The target is a DUF4240 domain-containing protein from Weeksellaceae.

Target sequence: MMERKIFKDVLWETIEDYTMLLHLLPCIYNDINEKYDNNLEVAKKILLFYLENDYVSFFYENWKNPLNYIEIPKDKALKLLVETSSWENLDKDDLWVTASATKKGEHLYYSGEIMDENFKIPELFV

Starting nanobody, numbered sequentially along the chain: QVQLVESGGGLVQAGGSLRLSCAASGSFGRILKMGWYRQAPGKERELVAAINRYGLIDYADSVKGRFTISRDNAKNTVYLQMNSLKPEDTAVYYCNFIVRPPSRYGRDITEYWGKGTPVTVSS

In silico complex, binder last:
């Protein structure tokens, strides 16, 4: 049940804010109150699940102008997910990798399916 | 629809101060960026200051140390505190909001501009 709440809260951040990946870590920390290295690996597992199942898409965004964005194809988004630079707080002139829920992802959130015991999610803590 | 309401402009002596505000009203999902631009007669519109959703601020070099941008997210309002004003700061000041509309699917982002508020700095 705690794991499902973490999945739900991460999905909400991608609905609410078009979230820079680094900013997902405080959300996870608040849910599990765990030591630091675990939060990044948890975030990667959750986003991997969401990307593979088309619940989330990644975008490059210019931080000075959110109108200047480019959707990242899924195969490239999966590669960016594991790169350290995607998770760093970049200077003001750099493009950021951000995550946004798809229509399918918003439906997953608002339907309540994430909290259904029959909905399959990956294990976060092994 | 989104409407931007600007206030705080006017005539001021050099060395003086003004505080601009701009409130957004209407139907939108979330504000991604708020900012101020200005246009002097015969010149192109230029950035003065902007603040994004993460609180990162971008100032024009000509106003650094004199102007301060701030926001009140609960009121959907952006402010520009202008100190140590110079005659070259004379311009029409426009607020600018970049917003996500109420639609929650994909990146459907739009930009809104205020009508402008004149600022005149006399020597």

Every structure and binding change here is a computational prediction, not an observation.

## Position 33

Q: Is the nanobody's Lys33 to Asp variant a stronger predicted binder?

A: No, it is predicted to bind about as well, so the starting design remains our template. In CDR1, Lys33 hydrogen-bonds to the backbone of target Lys64 and rests against that residue and Pro66. The shorter aspartate keeps only Pro66, which suggests the hydrogen bond is dispensable.

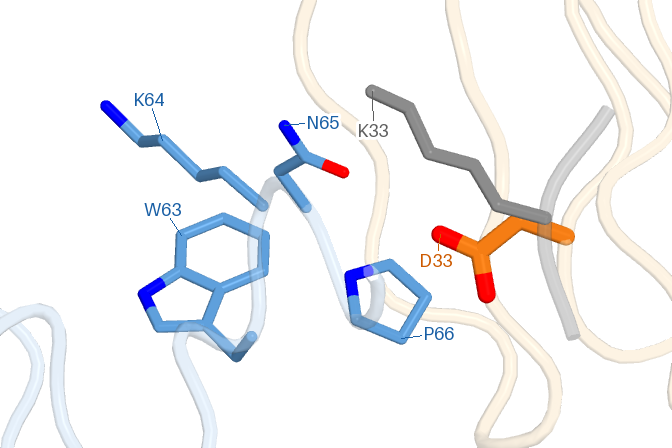
Lys33 to Asp beside target Lys64 and Pro66, with the old side chain gray, the new one orange and the target blue. These views use one predicted model apiece and draw its polar contacts as dashes; some don't hold up in repeat predictions, and the text doesn't count them.

## Positions 53, 54 and 107

Q: With Arg53 to Glu, Tyr54 to Phe and Arg107 to Gly, does predicted binding match, exceed or fall short of the template's?

A: It falls far short, and no reliable pose emerges. In the template's CDR2, Arg53 forms a salt bridge with target Glu61, and Tyr54 hydrogen-bonds to the target's Met20 backbone. In CDR3, Arg107 lies against target Tyr18, Phe59 and Tyr69. A glutamate facing Glu61 could be repelled, but we cannot separate the three substitutions.

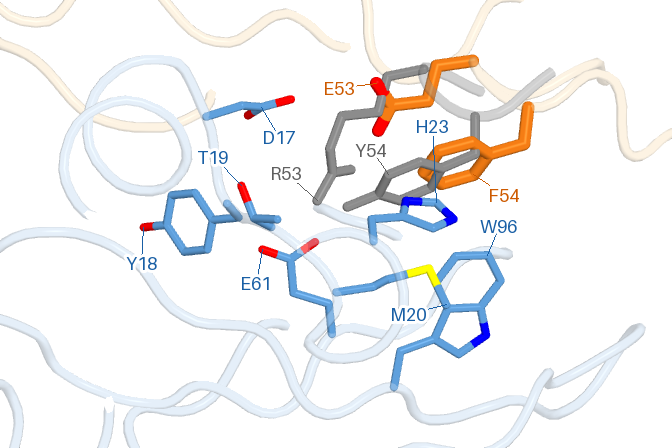
Arg53 to Glu and Tyr54 to Phe near target Tyr18, Met20, His23, Glu61 and Trp96.

## Position 33 again

Q: Does Lys33 to Asn raise predicted binding?

A: It doesn't; binding is computed to be flat, and the template stands. Like aspartate, asparagine touches target Pro66 and loses Lys64. Positive, negative and neutral side chains all fare alike, so charge seems unimportant here.

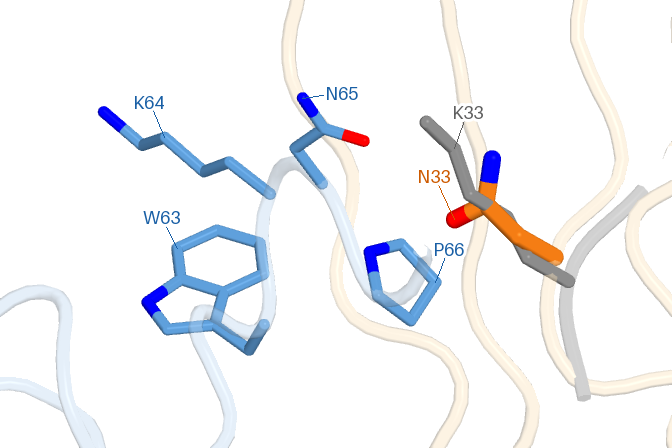
Lys33 to Asn beside target Lys64 and Pro66.

## Position 105

Q: Our budget covers only predicted improvements. Does Tyr105 to Phe qualify?

A: It doesn't; modelled binding is level, so we keep tyrosine. This CDR3 residue leans on target Lys103, whereas phenylalanine merely grazes target Glu106. Neither the hydroxyl nor the original contact appears to matter much.

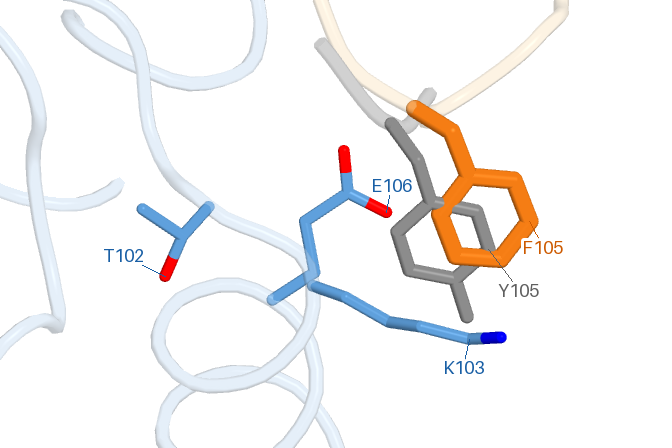
Tyr105 to Phe near target Lys103 and Glu106.

## Position 100

Q: Should we expect Arg100 to Leu to boost binding?

A: Yes, a boost is predicted, and this becomes the template. Arg100, in CDR3, hydrogen-bonds to the backbone of target Ile15 and Glu16 and contacts Glu16 and Tyr18. Leucine keeps only Tyr18, while the binder's Arg107 gains backbone hydrogen bonds with target Ile15, Asp17 and Tyr18. A compact hydrophobic side chain may suit the aromatic ring, at a lower cost in shed water than arginine.

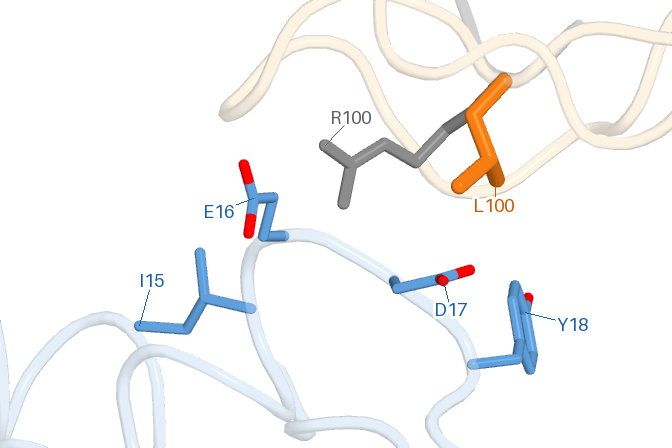
Arg100 to Leu beside target Ile15, Glu16, Asp17 and Tyr18.

## Position 103

Q: Is modelled binding enhanced by Ser103 to Met?

A: Yes, it is predicted to be enhanced, and methionine joins the template. The small CDR3 serine hardly reaches target Trp12, Ile15 and Tyr110. Methionine settles against Trp12, Ile15 and Glu16 on a target helix. Its long, flexible side chain probably covers hydrophobic surface that serine leaves exposed.

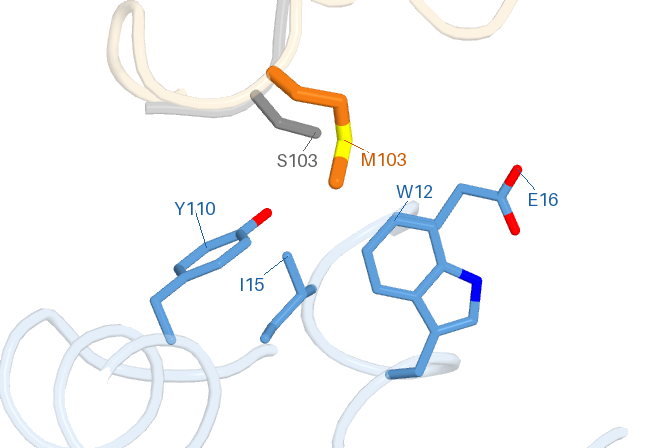
Ser103 to Met near target Trp12, Ile15, Glu16 and Tyr110.

## Positions 32, 54 and 98

Q: Do Leu32 to Phe, Tyr54 to Val and Ile98 to Asp make a stronger predicted binder?

A: No, the prediction is far weaker, without a dependable pose, and we discard the variant. In the template, Leu32 touches target Pro66, Ile98 covers Pro66 and Leu67, and Tyr54 meets target Met20, His23 and Trp96. Crowding from phenylalanine, loss of the ring at 54 or a charge against a nonpolar patch could each contribute.

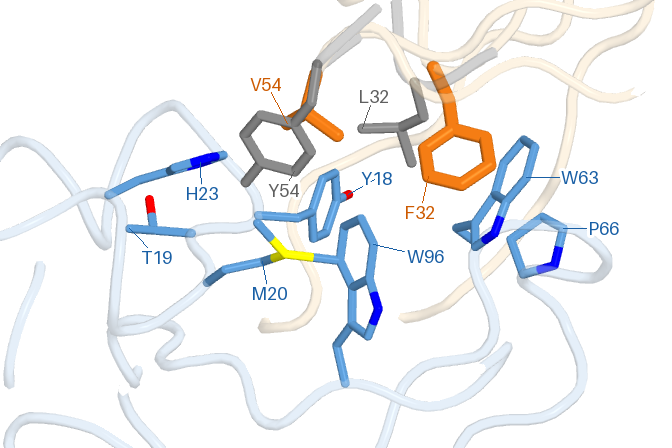
Leu32 to Phe and Tyr54 to Val near target Met20, His23, Pro66 and Trp96.

## Position 56

Q: Does Leu56 to Phe retain, exceed or fall short of the template's predicted binding?

A: It retains it in the model, and leucine stays. This CDR2 residue lies against target Trp63 and Trp96. Phenylalanine keeps both and also reaches target Asn89 and Asp91, but these polar neighbours may offer a nonpolar ring little.

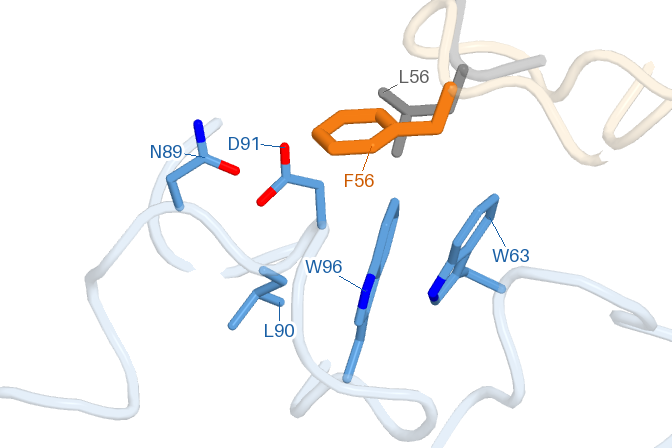
Leu56 to Phe among target Trp63, Asn89, Asp91 and Trp96.

## Position 54

Q: Can we say that Tyr54 to His raises binding?

A: We can't; predicted binding is flat, so tyrosine remains. Histidine loses the hydrogen bond to the target's Met20 backbone but still sits against Met20, His23 and Trp96. A ring's packing may matter more here than that bond.

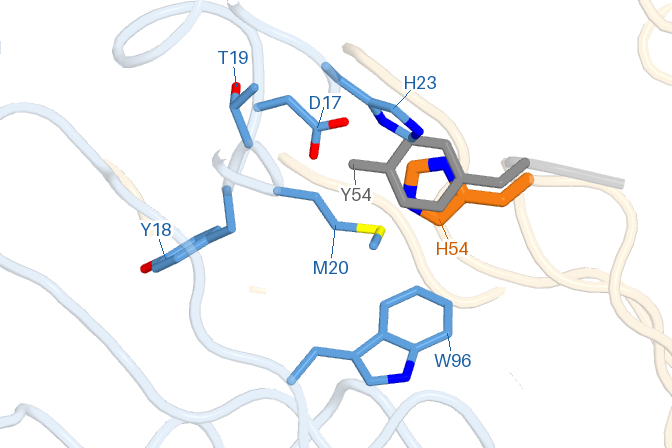
Tyr54 to His beside target Met20, His23 and Trp96.

## Positions 53, 104 and 111

Q: If we pay only for predicted gains, does the variant with Arg53 to His, Arg104 to Phe and Glu111 to Trp qualify?

A: It doesn't; computed binding drops sharply, and no convincing pose is found. The template's Arg53 forms salt bridges with target Asp17 and Glu61 and hydrogen-bonds to the Tyr18 backbone. In CDR3, Arg104 has no stable partner, and Glu111 touches target Leu67. Shorter, mostly neutral histidine would struggle to replace those bridges, though either new aromatic residue could also be responsible.

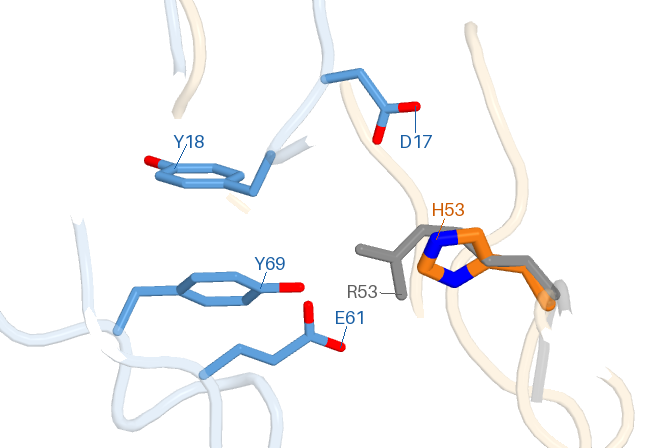
Arg53 to His near target Asp17, Tyr18 and Glu61.

## Position 107

Q: Should we expect Arg107 to Ser to boost binding?

A: No, expect no change, and the template keeps arginine. Arg107 rests on target Tyr18 and hydrogen-bonds to target Ser100 and the Ile15 and Asp17 backbone. Serine makes no lasting contact. The binder's Leu100 also loses target Tyr18, while its Met103 and Tyr105 gain target Tyr110 and Glu106, respectively, so a rearranged CDR3 may compensate.

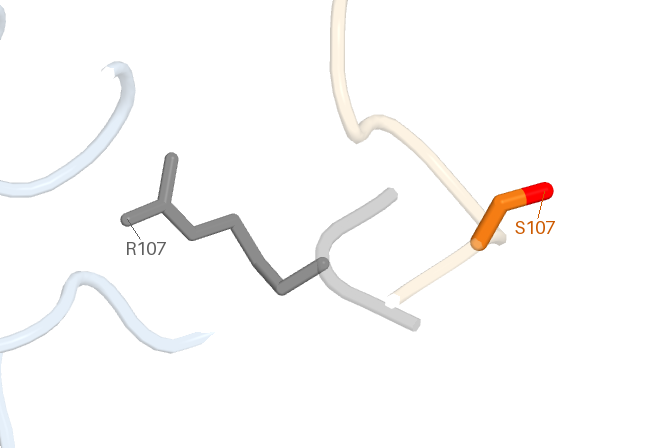
Arg107 to Ser, with the old binder overlaid on the new pose and no target residue near enough to draw.

## Positions 30, 33 and 56

Q: Is modelled binding enhanced by Arg30 to Lys, Lys33 to Arg and Leu56 to Phe together?

A: No, the prediction is essentially unaltered, as is our template. In CDR1, Lys30 preserves the salt bridges to target Glu16 and Asp17, and Arg33 preserves the contacts with target Lys64 and Pro66. Phe56 adds target Asn89 to its two tryptophan neighbours. Similar chemistry seems to be doing the same jobs.

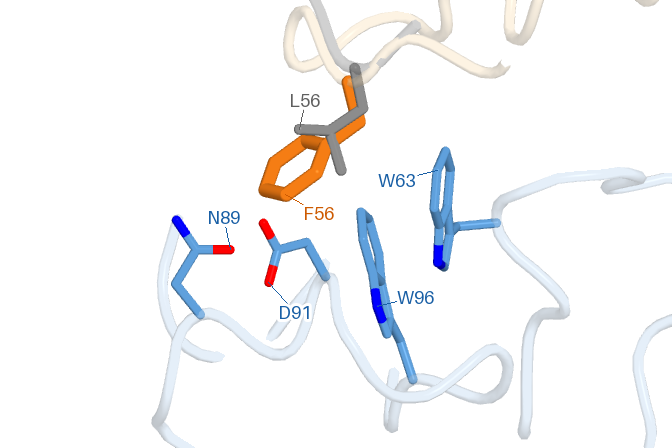
Leu56 to Phe near target Trp63, Asn89 and Trp96.

## Positions 30, 33 and 104

Q: Is the variant with Arg30 to Lys, Lys33 to Arg and Arg104 to Gly a stronger predicted binder?

A: Yes, it is computed to be stronger, and all three enter the template. Positions 30 and 33 keep their contacts, and neither residue at 104 steadily touches the target. The binder's Arg107 gains contacts with target Ile15 and Tyr18, while Tyr54 loses its hydrogen bond. Glycine might let CDR3 settle more comfortably, but it is not tested alone, and the contacts do not clearly explain the gain.

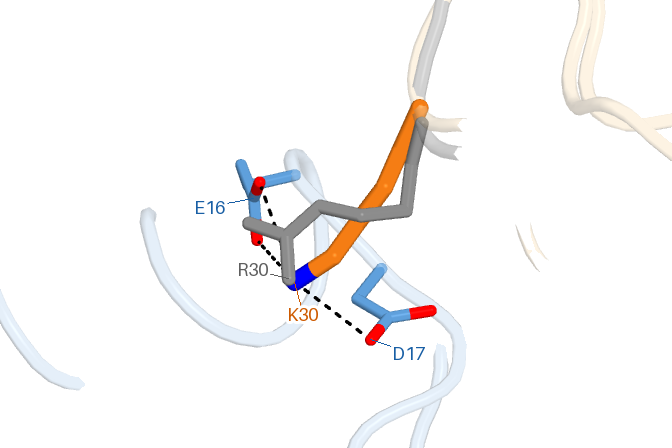
Arg30 to Lys beside target Glu16 and Asp17.

## Position 33 once more

Q: Does Arg33 to Lys match, exceed or fall short of the template's predicted binding?

A: It matches it in the model, so arginine stays. Both residues hydrogen-bond to the target's Lys64 backbone and touch Pro66, and lysine also leans on Lys64. Arginine therefore seems unlikely to explain the previous gain.

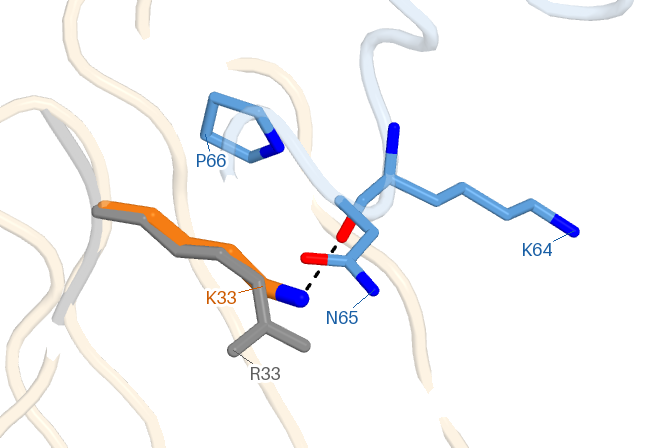
Arg33 to Lys beside target Lys64 and Pro66.

## Position 98

Q: Does Ile98 to Val raise predicted binding?

A: It doesn't; computed binding is flat, and we keep isoleucine. One carbon smaller, valine loses target Pro66 but holds Leu67. A small nonpolar side chain appears sufficient at this CDR3 position.

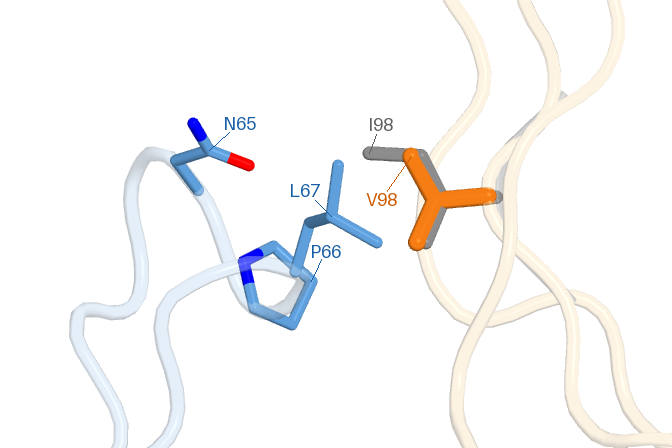
Ile98 to Val beside target Pro66 and Leu67.

## What this target wants

The best design carries Arg30 to Lys, Lys33 to Arg, Arg100 to Leu, Ser103 to Met and Arg104 to Gly. It is predicted to bind far better than the start, with a confidently modelled interface.

Final sequence: QVQLVESGGGLVQAGGSLRLSCAASGSFGKILRMGWYRQAPGKERELVAAINRYGLIDYADSVKGRFTISRDNAKNTVYLQMNSLKPEDTAVYYCNFIVLPPMGYGRDITEYWGKGTPVTVSS

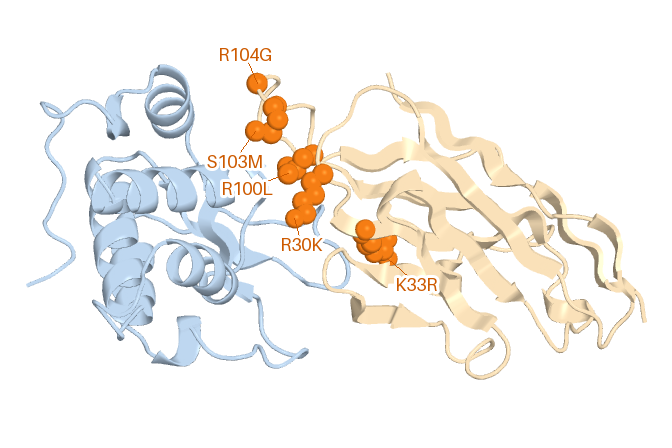
The final complex, with the target pale blue, the binder pale orange and the substituted side chains as orange spheres.

The predictions most clearly favor hydrophobic side chains in CDR3: leucine at 100 beside target Tyr18, and methionine at 103 against target Trp12 and Ile15. Nonpolar residues at binder positions 32, 98 and 109 cover the target's Pro66–Leu67 loop. A ring at 54 meets target His23 and Trp96, and leucine or phenylalanine at 56 meets target Trp63 and Trp96.

The best models also keep positive charges at 30 and 53, facing target Glu16, Asp17 and Glu61. Position 33 is permissive, and Arg107 is replaceable despite its many contacts. Glycine at 104 has support only in combination.

The predictions argue against the combinations that replace Arg53, or that put aspartate at 98 while shrinking 54 and enlarging 32, although no single substitution can take the blame.